The target was D,D-heptose 1,7-bisphosphate phosphatase from Mycobacterium.

Target sequence: MDLRNVRTVFLDRDGTINVKAAEGEYIRSPEELVLLPGAATAIAALNAAGLRTVLVTNQRWLSEPSSDSTYFVAIQDRLSQLLAAQGAHLDAAYHCPHAANSCDCRKPLGGMLIRAAVEHGFDVAESVMIGDSDADVQAGRAAGAMTVLLRAGGADNADFVVADLAAAVRLILA

Starting nanobody, numbered sequentially along the chain: DVQLQESGGGLVQAGGSLRLSCAASGSWSDFNIMGWWRQAPGKEREFVARISRSGSTFLADSVKGRFTISIDSAENTLALQMNRLKPEDTAVYYCFAYDEDLYWGQGTQVTVSS

Predicted complex (target, then binder):
């Protein structure tokens, strides 16, 4: 499988599109959502290339008894606003709100990718999963997508390793 | 800032051909990806075709086999050859280019009469 046949791009959120929270923390309000440099323009390029863009994100904090899902909705609305300000959009979004070991959708499992493929009628083999963590790579592999890891240096099981989302987009569109 | 300008649009009978061109104020060799979108009256914009710097092409299913996208290095133009045109191809056609920024042309009208 090579990247020239890709029709769908799965995107992690935290650490891929936006600056992620400190270790052990979560983005819990729209004010905390800050895009990574170049992320919106990279997504706009994927849109212009006619590729489907699908967000897949773990949000375990939503399993906490004190969590309020209206804050998550506000965060996602803010994300859409920030992207739209630079001419970008996401075609679909999926999140896993579950506690550990209670679902099939939490990355490193591939359930969100499979569900998106079923719901939107596309072949996951013609897709790529881009993320900044090993869980993203494993979710992509589990679903049968190609994988791109955003990491400076180091070896791992991803099909490709690049520095950031802009570099991933240039690789995919090469 | 890069400027893109489409030309070659017009009126053509069904079954006919047109060739659209897109001129850039810079060299097409400077872009990673370039291509065409279209928008029919009352409809959402629709992807048509793209070509990468390496020459890899991808066409929408609705135009595959009828349209060809190319770069003419000598003329420094992005081209869309449209054959066996149908009334459903009637739209404003926009070119785009991406390097680190995304640029769009102003559009050229294509009208296919039955």

All structures here were modeled, so every effect on binding is a prediction and not a measurement.

The first variant made the replacements N32T+I33H+Y98F+L102V in the nanobody. In CDR1, N32 had rested on target R170 and I33 on L173, while in CDR3, Y98 had touched target A45 and L102 had covered A44 and A48. It ranked far worse than the starting design, which remained the reference. T32 lost R170, but H33, F98 and V102 kept their partners, with V102 also reaching A45. The lost contact or a polar histidine against leucine may have mattered, though neither was tested alone.

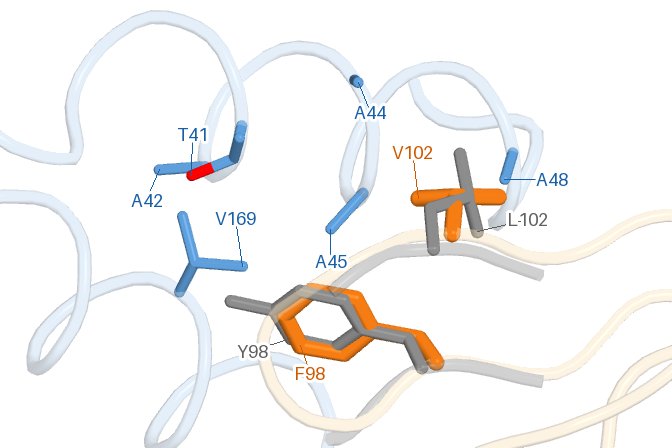
L102V and Y98F are shown near target A44, A45 and A48, with old side chains in gray, new ones in orange and target residues in blue. Only one of the repeated predictions is pictured each time, with dashes for its possible hydrogen bonds; the text counts only contacts that most of the models share.

R50G removed a CDR2 side chain that had lain against target A49 and hydrogen-bonded to its backbone. This replacement alone was expected to hurt badly, and no reliable binding arrangement emerged. Glycine has no side chain to supply either interaction, which suggested that the arginine was an anchor.

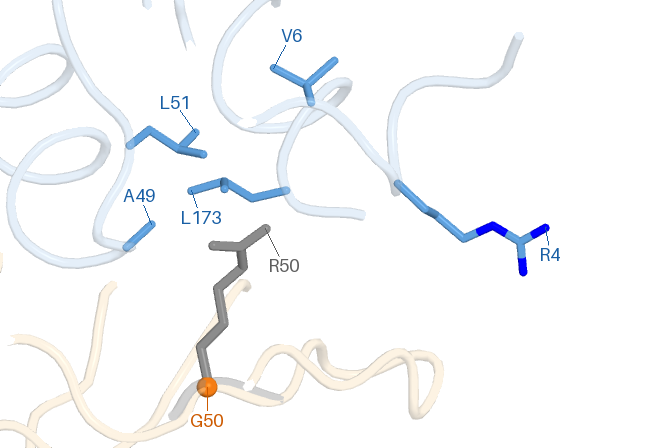
R50G is overlaid on the reference pose near target A49, L51 and L173.

Next came S29D+I33W+S54D+F58R. S29 had made no consistent contact, I33 had met target L173, S54 had grazed A174, and F58 in CDR2 had leaned on R7. The variant was far inferior by the score and could not be placed on the target with confidence. Tryptophan may have been too bulky at position 33, but the other replacements could have contributed.

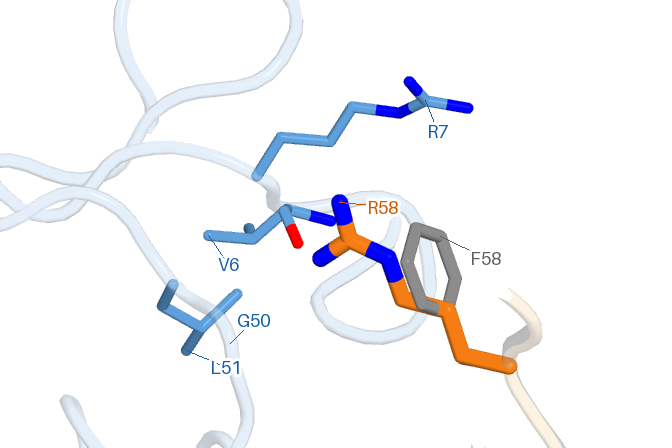
F58R is superimposed on the reference pose beside target V6 and R7.

R50G+S54N+S56T+F96I changed the arginine bonded to target A49, the CDR2 serines that brushed A174 (S56 also brushed R4), and a CDR3 phenylalanine lying on A48. The result ranked far below the reference, with its position on the target uncertain. R50G had done as much alone, so little could be learned about the other replacements.

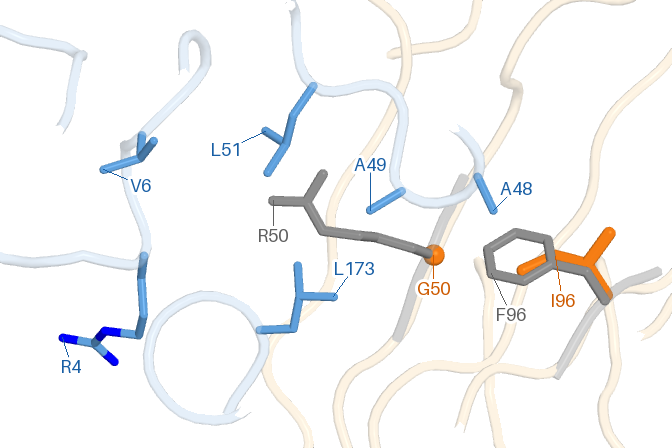
R50G and F96I are laid onto the reference pose near target A48 and A49.

In R50G+F58W+Y98K+L102R, the original residues had contacted target A49, R7, A45 and the A44/A48 pair, respectively. It was expected to be a much weaker binder, and modeling found no dependable pose. Charged side chains would seem poor partners for an alanine-rich helix, but the loss of R50 was again sufficient explanation.

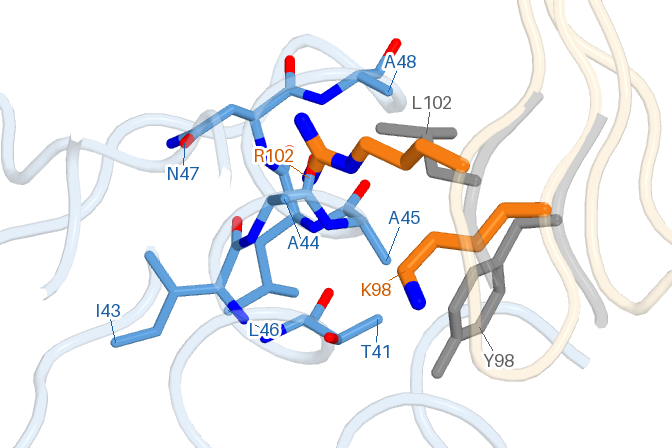
Y98K and L102R are overlaid on the reference pose along target A44, A45 and A48.

F96S+L102D replaced CDR3 residues that had both touched target A48, with L102 also covering A44. This pair ranked far worse and gave no convincing complex. Alanine offers only a methyl group to pack against, so trading large nonpolar side chains for small polar or charged ones probably stripped away hydrophobic contact.

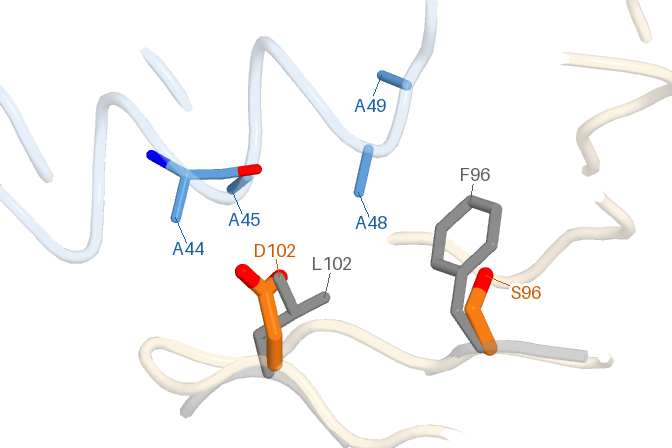
L102D and F96S are superimposed on the reference pose facing target A44 and A48.

Another variant combined S54T+S56N+F58Y+D101V. The serines had lightly touched target A174, and S56 also R4, while F58 had rested on R7 and D101 had skimmed T41. It ranked about level with the reference and was not kept. N56 lay against R4 and hydrogen-bonded to the A174 backbone, Y58 hydrogen-bonded to R7, and T54 and V101 stayed peripheral. Binder K64 also no longer sat near the like-charged R7. The new bonds brought no net gain, perhaps because exposed polar groups bond about as well to water.

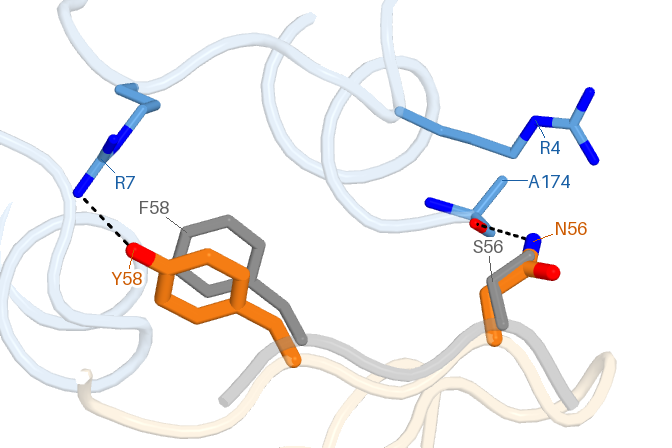
S56N and F58Y are shown with target R4, R7 and A174.

I33Y+F58D altered the binder's contacts with target L173 and R7, respectively. It was expected to hurt greatly, and the model did not settle on a trustworthy pose. Aspartate might have complemented R7, but tyrosine may have crowded L173, or losing the phenylalanine ring may have been costly.

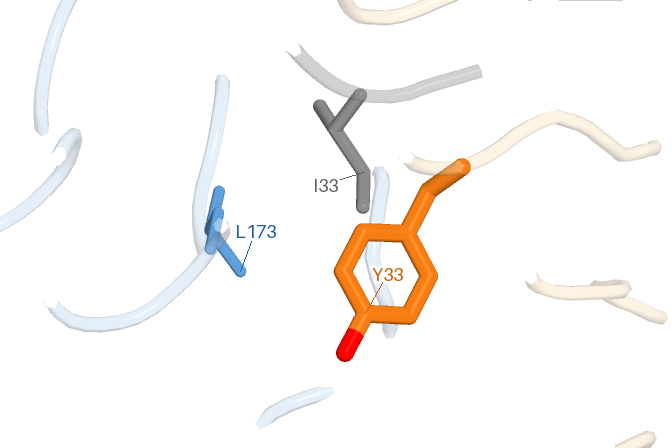
I33Y is shown beside target L173.

F96Y added just a hydroxyl to the ring that had sat on target A48. The variant was far inferior by the score. Y96 still touched A48 and gained a hydrogen bond to its backbone, while binder S52 lost its bond to the backbone of A174. Accommodating the hydroxyl may have shifted the nanobody, or burying it may have cost more than the new bond repaid.

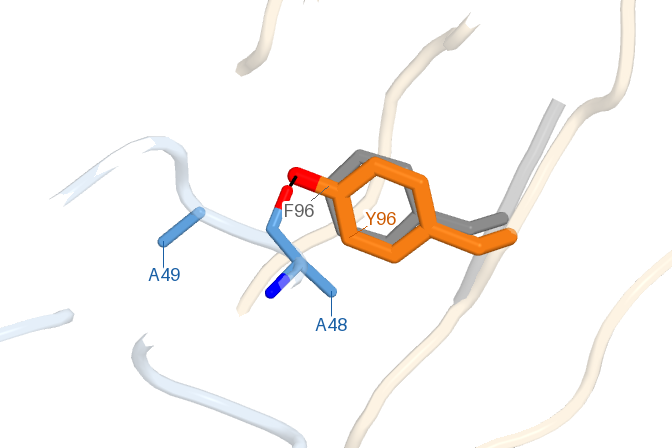
F96Y is shown against target A48 and A49.

R50H+F96Y+E100V+D101S changed the contacts with target A49 and A48, along with acidic CDR3 residues that had only grazed T41. It ranked far worse, without a credible docked structure. F96Y had already been damaging alone, so the effects of the other replacements could not be read.

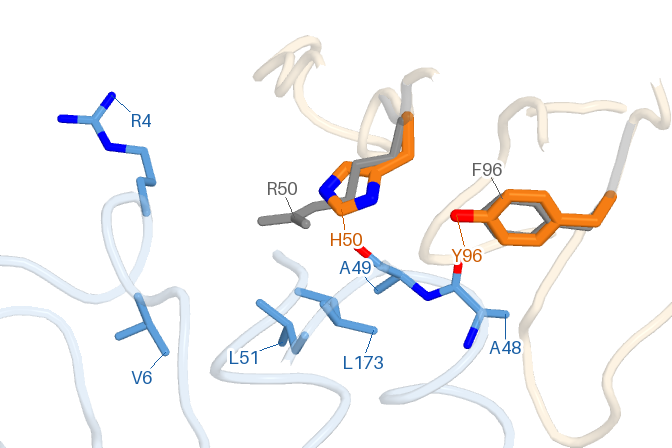
R50H and F96Y are laid onto the reference pose near target A48 and A49.

N32Y replaced the CDR1 asparagine that had rested on target R170. This was expected to help, and the variant became the reference. Y32 kept the same partner. An aromatic ring offers a broad face to arginine's long chain and flat, positive tip, which probably made for better packing.

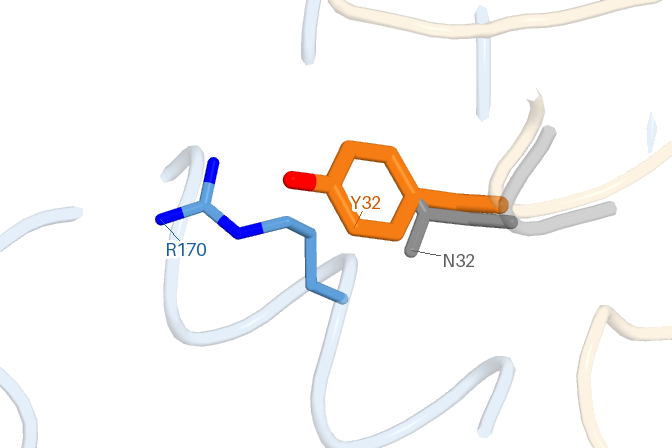
N32Y is shown next to target R170.

W28I+F58R changed a CDR1 tryptophan with no consistent target contact and the phenylalanine on target R7. The pair ranked better and was carried forward as the reference. I28 made no lasting contact either, whereas R58 hydrogen-bonded to the backbone of target R4 and V6, despite lying near the positive R7. Those bonds were the likelier source of the gain, although an indirect effect of W28I on the loop could not be excluded.

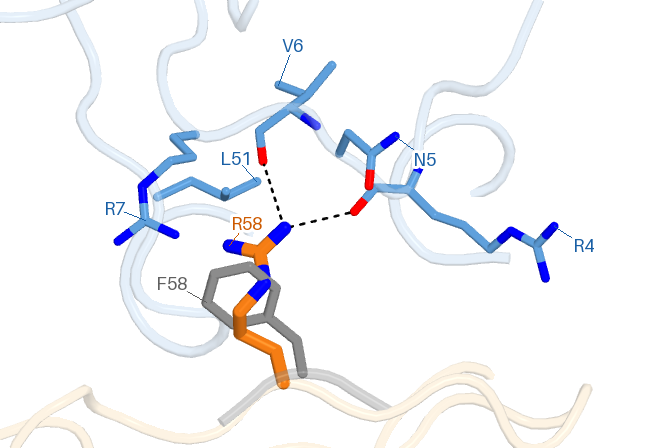
F58R is shown beside target R4, N5, V6 and R7.

R58D reversed the charge of the residue that had bonded to the backbone of target R4 and V6 and sat close to R7. It was expected to be a weaker binder than the reference. D58 formed a salt bridge with R7 but gave up the backbone bonds. Aspartate is short and cannot donate hydrogen bonds to carbonyls, so reaching the backbone apparently counted for more than matching the neighboring charge.

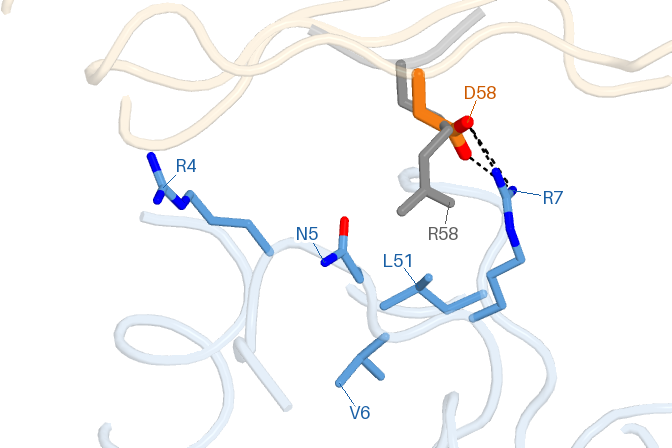
R58D is shown with the target stretch from R4 to R7.

Then came I33F+R50H+S52A+E100L. In the current reference, I33 touched target A49 and L173, R50 and S52 bonded to the backbone of A49 and A174 respectively, and E100 formed a salt bridge with R170. The variant ranked far worse. F33 spread onto A45 and H50 preserved the A49 bond, while A52 lost the A174 bond and binder S54 gained one. L100 merely rested on R170, and framework W104 lost contact with target A48. The missing salt bridge or crowding by F33 could have been responsible.

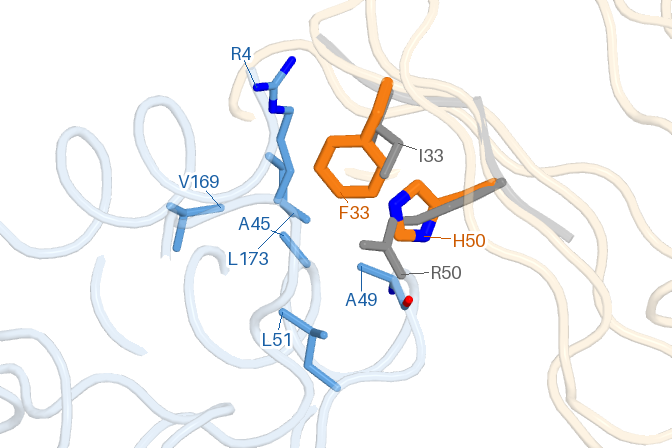
I33F and R50H are shown near target A45, A49 and L173.

I33R+R58S replaced the isoleucine on target A49 and L173 and the arginine bonded to the R4 and V6 backbone. Far inferior by the score, this variant had no well-defined binding mode. It put a charge at a nonpolar contact and shortened a side chain whose reach had seemed useful, and either could have been damaging.

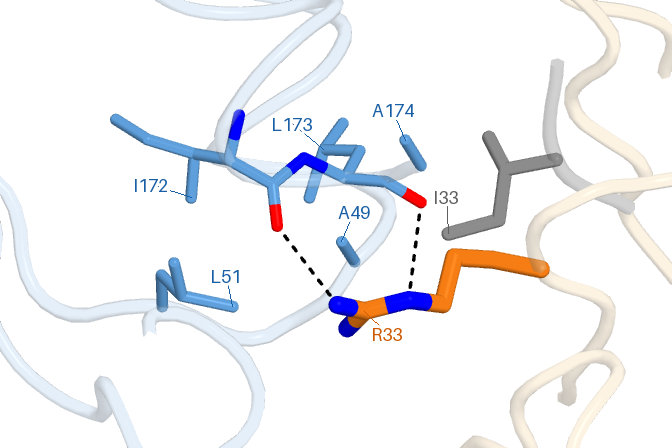
I33R is shown near target A49 and L173.

Y32N+L102I restored the original residue facing target R170 and swapped the leucine on A44 and A48 for its isomer. It ranked worse. N32 still met R170, while I102 touched A44 and A45 but no longer A48. Undoing the favorable tyrosine probably explained at least part of the drop, leaving the cost of isoleucine unclear.

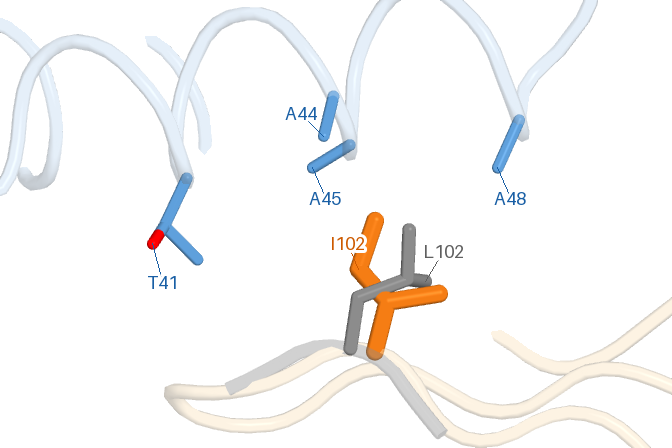
L102I is shown along target A44, A45 and A48.

I33V+S52G+R53K+S56F changed the isoleucine on target A49 and L173 together with much of CDR2. There, S52 had bonded to the A174 backbone, R53 had lacked a regular partner, and S56 had brushed R4 and A174. The combination was expected to be a stronger binder and became the reference. V33 kept only L173 and G52 hardly touched the target, but K53 met A174 and F56 lay against R4 and N5. Binder S54 gained hydrogen bonds to R4 and the A174 backbone, and R58 added one to the N5 backbone. Smaller residues may have let the loop settle closer while phenylalanine added surface, but no replacement could be credited individually.

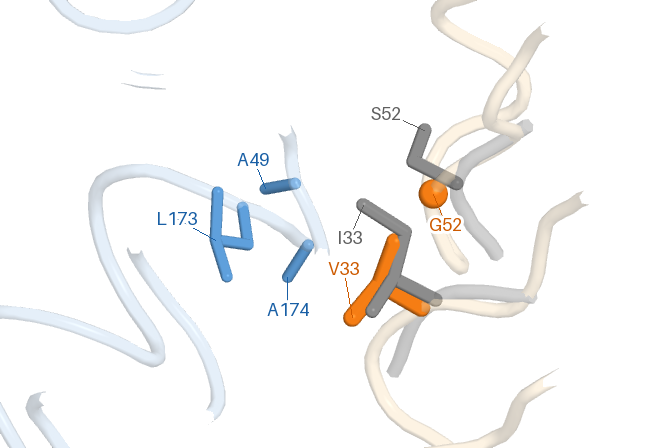
I33V and S52G are shown near target A49, L173 and A174.

R50F+F56Y+Y98V+L102I altered the arginine bonded to target A49, the ring on R4 and N5, the tyrosine now spanning A45 and V169, and the leucine on A44 and A48. It ranked far worse, so the reference stood. F50 touched A49 and L173 without the backbone bond. Y56 bonded to the R4 backbone but left N5, V98 kept only A45, and I102 only A44. Binder Y32 gained L173, while R58 lost its N5 bond. Losing the anchor at position 50 and thinning the CDR3 packing plausibly outweighed the additions.

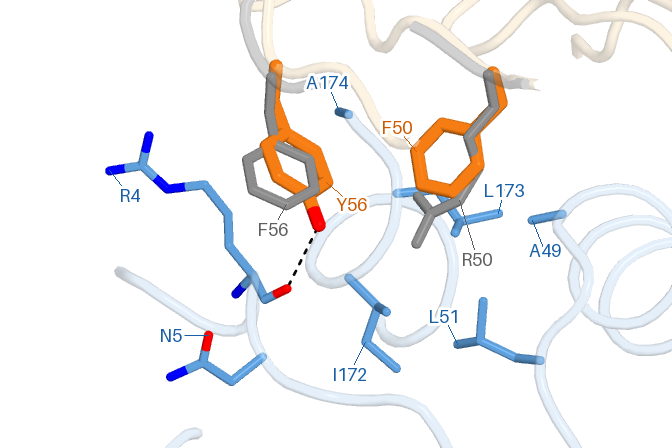
R50F and F56Y are shown near target R4, N5, A49 and L173.

The best design overall carried W28I+N32Y+I33V+S52G+R53K+S56F+F58R. It ranked far better than the start, and its interface was predicted with confidence.

Final sequence: DVQLQESGGGLVQAGGSLRLSCAASGSISDFYVMGWWRQAPGKEREFVARIGKSGFTRLADSVKGRFTISIDSAENTLALQMNRLKPEDTAVYYCFAYDEDLYWGQGTQVTVSS

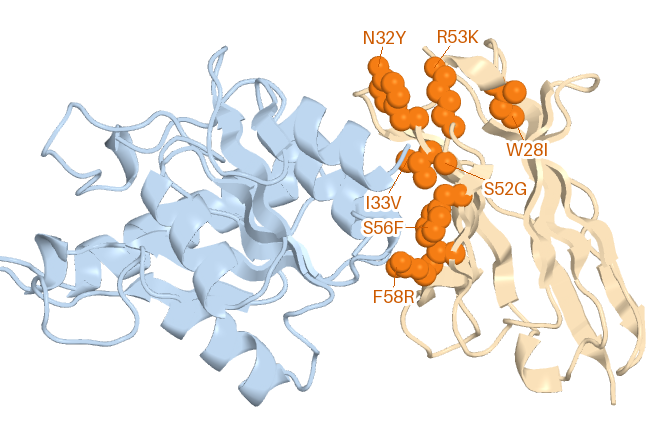
The whole final complex is shown with the target in pale blue, the binder in pale orange and the side chains that differ from the start as orange spheres.

For this target, the predictions favored nonpolar cover over the alanine-rich helix. Binder F96, Y98 and L102, with framework W37, F47 and W104, covered target A44, A45, A48, A49 and G50. Hydrogen bonds to the target backbone accompanied that packing, from W37 to A48, R50 to A49, S54 to A174, and R58 to R4, N5 and V6. Arginine was the preferred residue at 50 and 58, in the latter case even beside the positive R7.

Around that core, the predictions favored tyrosine at 32 against target R170. The best design also had E100 pairing with R170, a compact aliphatic residue at 33 on L173, and a CDR2 with glycine at 52, lysine at 53 on A174 and phenylalanine at 56 on R4 and N5, although these were never tested singly.

The clearest things to avoid were removing the R50 side chain, adding a hydroxyl to F96, and trading the backbone bonds of R58 for a salt bridge. Bulky or charged residues at 33 and charged ones at 102 appeared only in poorly ranked combinations, so they also deserved caution.